The target, a helix-turn-helix transcriptional regulator from Actinomycetota: MNTRVVYEVRRGGDMGAAVAAARRDRGLTQAELAEQLGIDRGYLAAIETGRTNRLIEHLLRALRRLGADVTVTWPAAPSAGASRVDR

The starting design, a 91-residue minibinder: MTITVRLTEDEDGNLEATATTEGITIEVVFRNRDVDPEEILLLAALLAALFRGASGDAEVVLVDEGEETTISYEDLEREAEEAADEVLRSS

The predicted pose of the binder on its target:
């Protein structure tokens, strides 16, 4: 059974925290993740440090007004060195 | 760049808008059926596109009940921002 990590996003800074947690869980540097996503490393660093543009905060406020729960999820990484037999 | 965002409904009637990029999923779960599902999809899609650093040349594919609609990032940004403004103004 695959386990999913769930990070609740309520403010723009939470999005950055979620991205950083997902990146660290995968053992990636910012440069490596930016390369995988095809985006600028400086942009990724800005997101992770919580530099929220006004649009992201605006979207999150609207979603909260509608009663939406916003989450960022990713598959949990297996423990380092662990052997997994779950499928 | 192409970003896909899918709107689905779970067995309890909750709308879920999901976008997945390299194993990271943005999921928006909504329980109130009085709100236009298109608004939820647009807002979730723009949030996902901003994660990717999308710009005016990016295309976003919106999938609702198996129907795909493609919208440019520029059009998505305009429509989603207008929807957000309306939501926040209407209280």

The site has two parts. Target strand residues D69, T71 and T73 pair backbone to backbone with the binder's third strand. Alongside lies a largely hydrophobic helical surface, including target M15, L55, L59, L63 and L66, which the binder's two helices cover. All structures and effects described here are computed predictions, not measurements.

What does L43Q/L50Y/D85A do to the starting binder? It is computed to be neutral. Binder Q43 shifts from target L63 to L59, Y50 keeps its backbone hydrogen bond to target Y43 but leaves target L55, and A85 gives up the hydrogen bond to target H58. A new contact between binder A84 and target L59 may offset the losses.

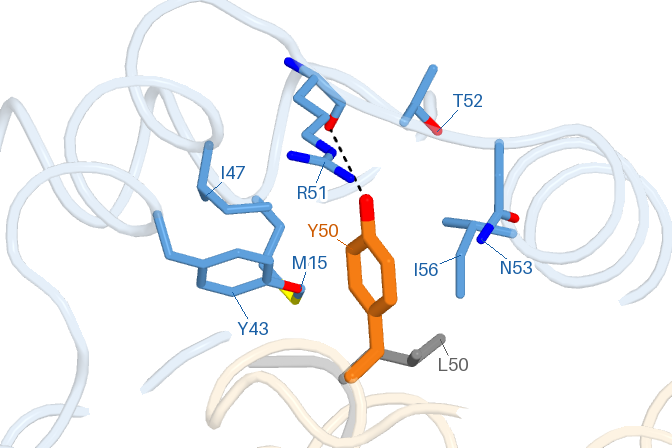
L50Y, with the old side chain in gray, the new one in orange, and target residues including Y43 and I56 in blue. Throughout, dashed lines are the polar contacts of just the one model drawn; a bond that most other predictions lack is treated as absent in the text.

How about E22D/L47E? Predicted affinity is essentially unchanged. The shorter binder D22 loses the backbone hydrogen bond to target R26, and the charged E47 withdraws from target M15 and L59. Binder L46 picks up M15 and L42 reaches target L63, so neighbors may compensate.

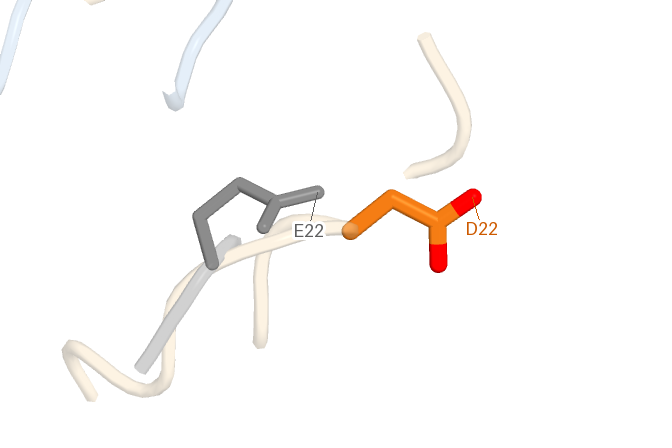
E22D, with the old binder overlaid on the new pose and no target residue near enough to draw.

What happens with T21R/L46Q? This candidate is expected to enhance affinity and becomes the running best. Binder T21 only grazed target L37, whereas R21 lies against it and hydrogen-bonds to its backbone. In the first helix, Q46 keeps target L59 but releases target L55. Arginine's reach could explain the gain, though neither mutation is tested alone.

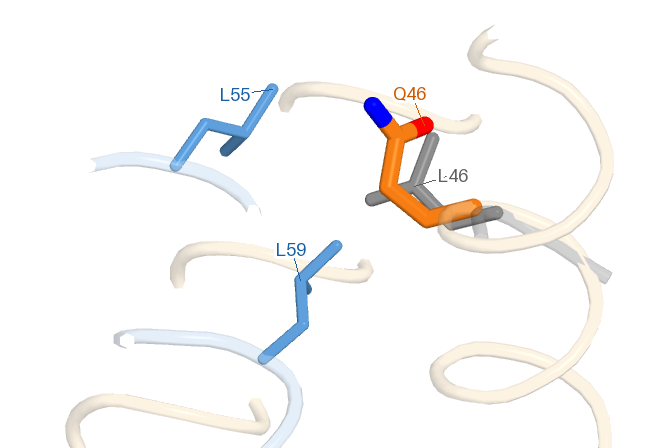
L46Q beside target L55 and L59.

With those two in place, how does I26E/A44L/Q46V fare? It is computed to be strongly unfavorable. Binder I26 had rested on target M15 and Q46 on target L59, while A44 had no stable contact. The candidate has no reliably predicted binding pose, so its contacts cannot be read. A charge near the hydrophobic surface is one possible cause.

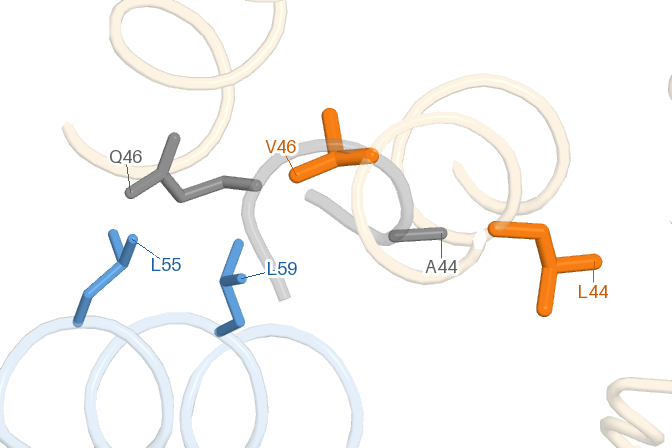
Q46V and A44L, with target L55 and L59.

Where does V28A/S55P lead? It is expected to reduce affinity. Binder V28 sat against target V70, which the smaller alanine scarcely reaches. Binder loop position 55 has no lasting target contact as either residue. Thinner packing beside the paired strands is a plausible cause, although proline could also strain the loop.

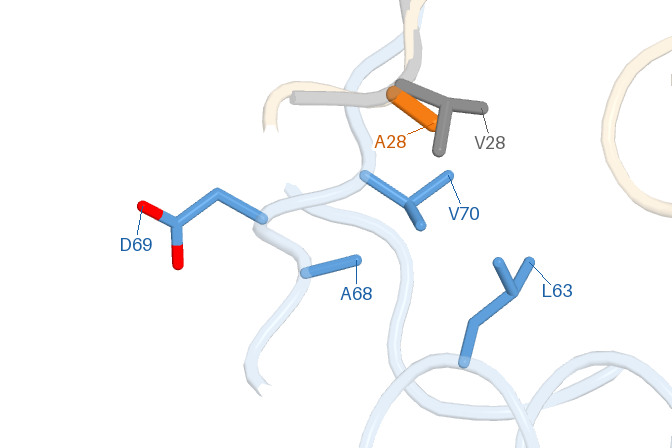
V28A among target L63, A68, D69 and V70.

What comes of E22S/V87G? A large reduction in affinity is expected. Binder S22 retains the backbone bond to target R26 and trades packing on target Q36 and L37 for a hydrogen bond to the Q36 backbone. G87 loses all of valine's contacts with target A62, R65 and L66, and binder D85 and L88 shed contacts too. Glycine probably loosens this end of the second helix.

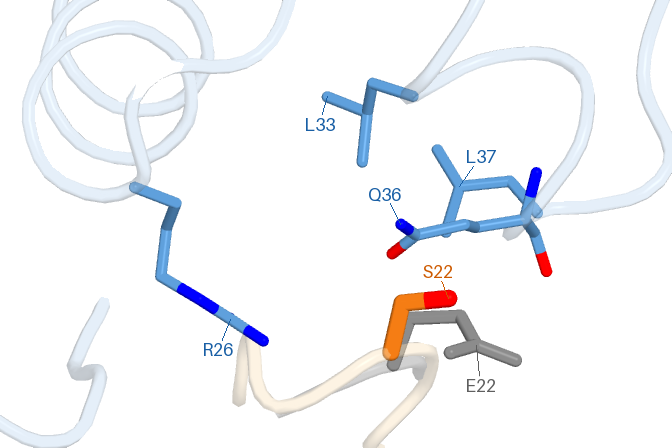
E22S near target R26, Q36 and L37.

How does G23E/L43R compare? The pair is computed to be highly unfavorable. Binder E23 adds a salt bridge to target R26 and touches target P75, which glycine only brushed. R43 still meets target L63, but now brings a charge to a hydrophobic partner. That burial, or the loss of a flexible loop glycine, may outweigh the salt bridge.

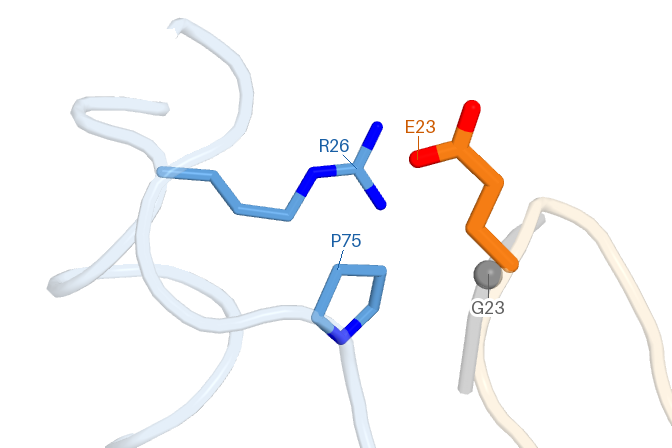
G23E with target R26 and P75.

And E27Q/L47A? The computed effect is negligible. Binder Q27 preserves the pairing with target T71, which uses only backbone atoms. A47 gives up leucine's contacts with target L59 and L63, while binder V28 gains L63. As with L47E, the interface appears able to rearrange around the loss.

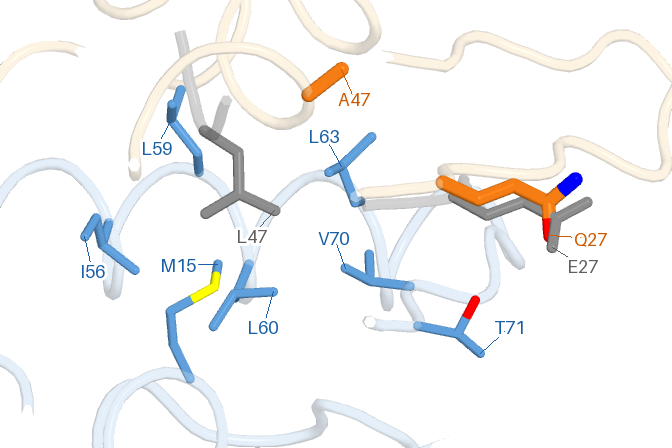
E27Q and L47A, with target residues including L59, L63 and T71.

What is the effect of T25N/L47Y? It is computed to be unfavorable. Binder N25 still pairs with target T73, while Y47 holds neither target L59 nor L63. Lost leucine contacts were tolerated before, so the cost may lie in tyrosine's bulk or in asparagine's poorer fit to a strand.

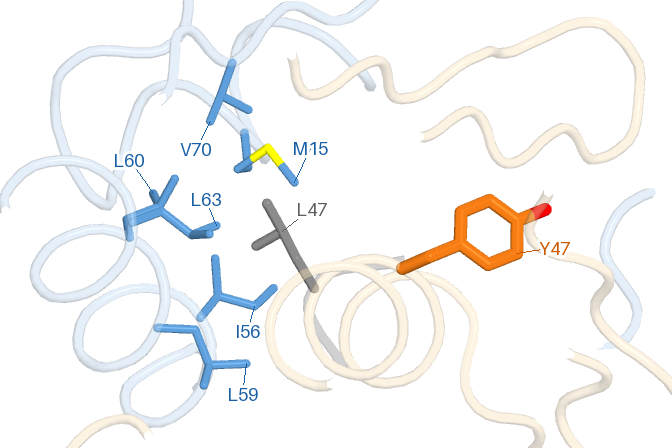
L47Y facing target M15, L59 and L63.

What follows from G23Y/A54I? These mutations are expected to reduce affinity. Binder Y23 settles against target R26, W74 and P75, but its neighbor E22 loses the backbone bond to R26. Binder I54 lacks even alanine's faint touch on target Y43. Both replacements of G23 add contacts within losing candidates, suggesting that this loop prefers glycine.

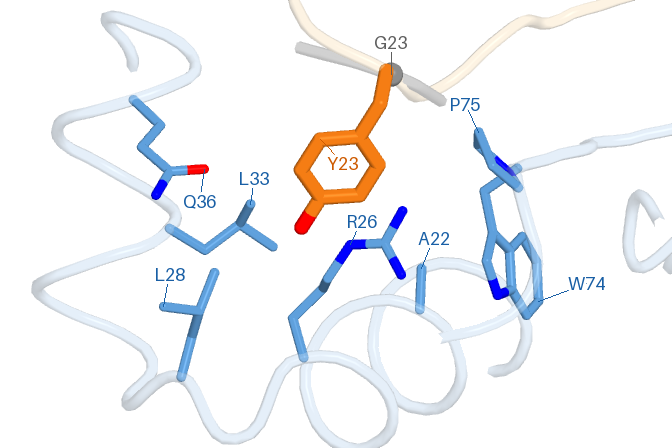
G23Y among target R26, W74 and P75.

How does the binder respond to R21I/L43I? The result is computed to be unfavorable. Binder I21 cannot make arginine's hydrogen bond to the backbone of target L37, although binder R52 takes it over. I43 keeps target L63 and adds L59. These contacts do not clearly explain the decline; isoleucine's branching may suit the helix less well.

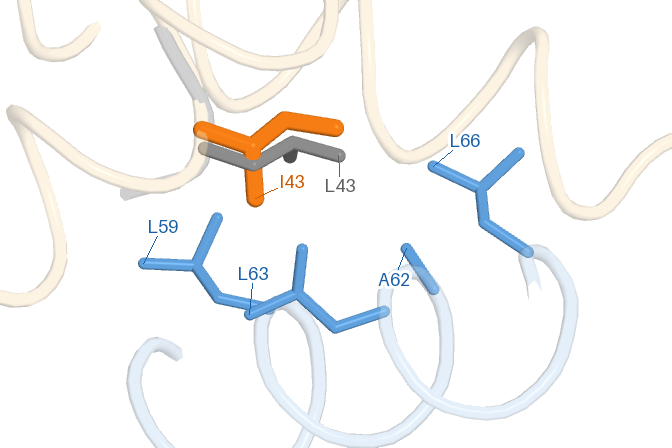
L43I with target L59, A62, L63 and L66.

What about F30M/N32V/V35E? Affinity is expected to fall sharply. Binder F30 covered target L63, L66 and A68, and V35 also met L66; neither M30 nor E35 keeps a stable contact. V32 newly touches target A68, but the salt bridge from binder R31 to target D69 disappears. Stripping hydrophobic cover from around L66 is the likely cost.

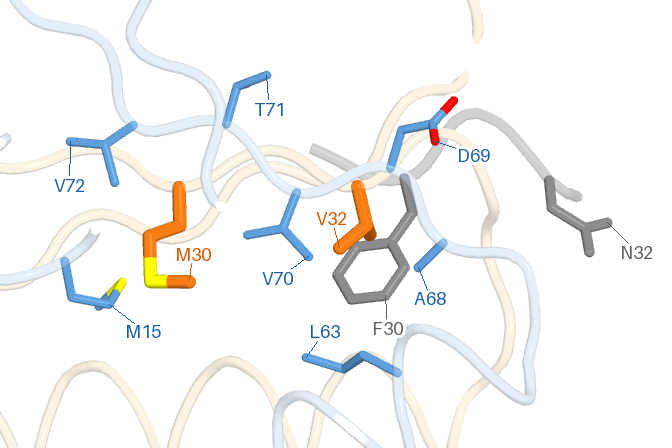
F30M and N32V, with the old binder overlaid on the new pose, near target L63, A68 and D69.

Where does R21V/L47G land? It is computed to be very unfavorable. Binder V21 loses the hydrogen bond to target L37, and G47 leaves target L59 and L63, only skimming M15. Since alanine was tolerated at binder position 47, glycine may be destabilizing the helix, though the pair does not separate the two effects.

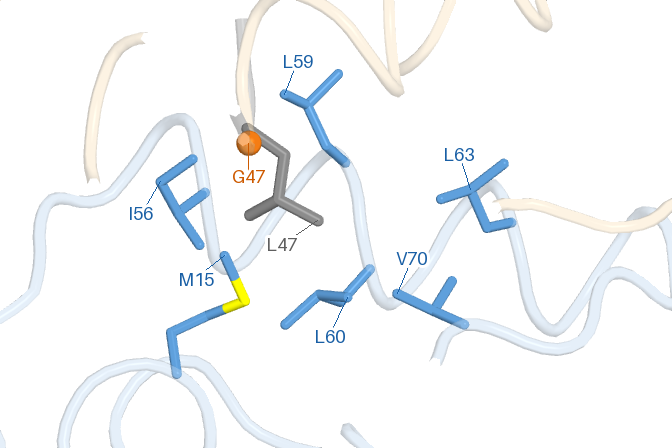
L47G opposite target M15, L59 and L63.

What do we get from E22A/E27S/F51V? This combination is computed to be favorable and is carried forward as the running best. Binder A22 keeps the backbone bond to target R26 and the contacts with Q36 and L37, and S27 keeps the pairing with target T71. V51 meets target M15 where phenylalanine met V19, and binder V28 gains target L63. Smaller side chains may let the surfaces settle together.

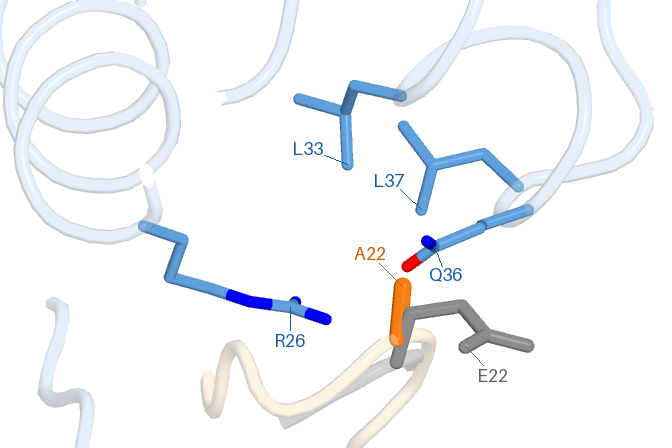
E22A beside target R26, Q36 and L37.

On that background, what does R21V/I40A do? It is expected to enhance affinity, and the running best takes on both mutations. Binder V21 abandons arginine's contacts with target Q36 and L37, and A40 leaves target L66. However, binder I24 moves onto target V72 and W74, and binder R31 adds backbone pairing with target G67. A better-seated strand may explain the gain. Arginine at 21 is dispensable here, which casts more suspicion on glycine in R21V/L47G.

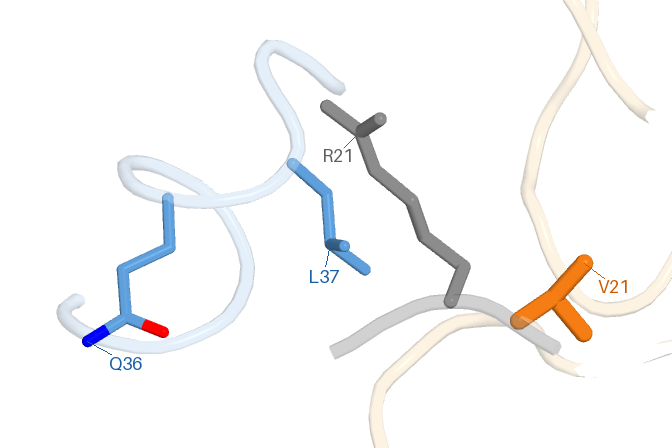
R21V near target Q36 and L37.

How does N32Q/L88I perform? No appreciable change in affinity is expected. Binder Q32 reaches target L66 and G67, where asparagine only grazed L66. I88 keeps target R61 and A62, adds H58, and makes a backbone hydrogen bond to R65. Extra contacts at these edges seem to add little.

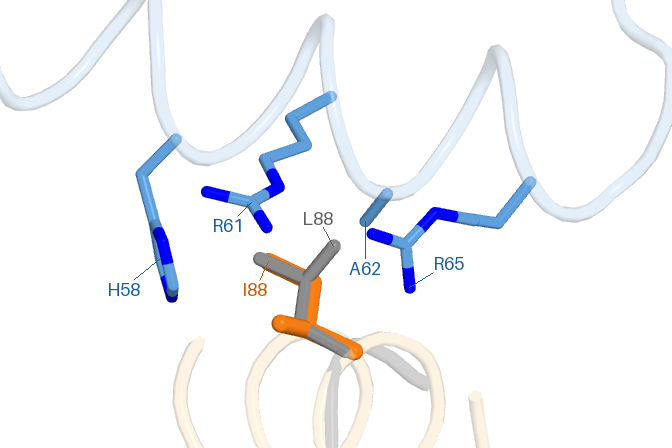
L88I among target H58, R61, A62 and R65.

What does I26Q/V51L bring? It is computed to be unfavorable. Binder Q26, like isoleucine, touches the target only lightly, while L51 adds target V19 to its M15 contact. Meanwhile binder I24 loses target V72 and W74, and V28 loses target L63. The polar glutamine or the bulkier leucine may unseat the strand.

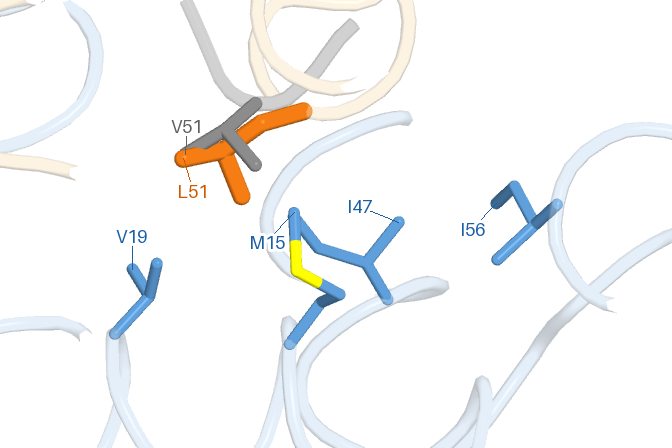
V51L with target M15, V19, I47 and I56.

The best design overall carries T21V/E22A/E27S/I40A/L46Q/F51V. It has a confidently predicted interface and is expected to enhance affinity greatly over the start.

Its sequence: MTITVRLTEDEDGNLEATATVAGITISVVFRNRDVDPEEALLLAAQLAALVRGASGDAEVVLVDEGEETTISYEDLEREAEEAADEVLRSS

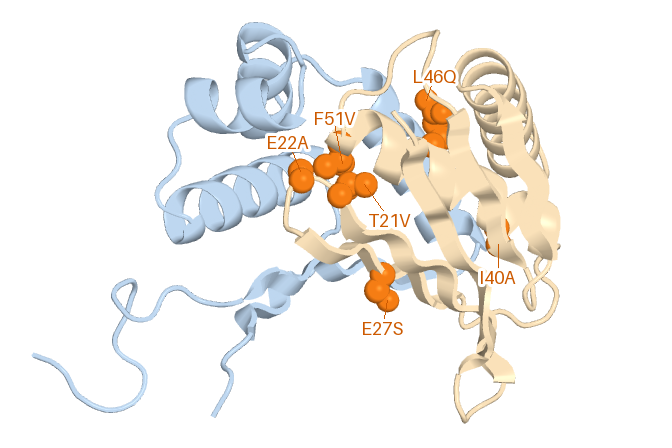
The final complex, with the target in pale blue, the binder in pale orange, and side chains that differ from the start as orange spheres.

So what does this target want? The predictions favor a binder strand whose positions 25, 27, 29 and 31 pair with target T73, T71, D69 and G67, with binder R31 also bridging to D69. They favor hydrophobic side chains along that strand: binder I24 on target V72 and W74, V28 on V70 and L63, and F30 on L63, L66 and A68. Elsewhere, the favored design keeps binder V35 on target L66, L43 on target L63, a compact V51 on target M15, and V87 and L88 against the helix bearing target A62 and R65. Binder position 22 can be small, since its backbone supplies the bond to target R26.

The predictions lean against replacing binder G23, polar residues at 26, arginine at 43, tyrosine at 47, and glycine at helical positions 47 and 87. Each warning rests on combined mutations, so none is isolated. Across the candidates, they favor a well-seated strand and intact helices over simply adding contacts.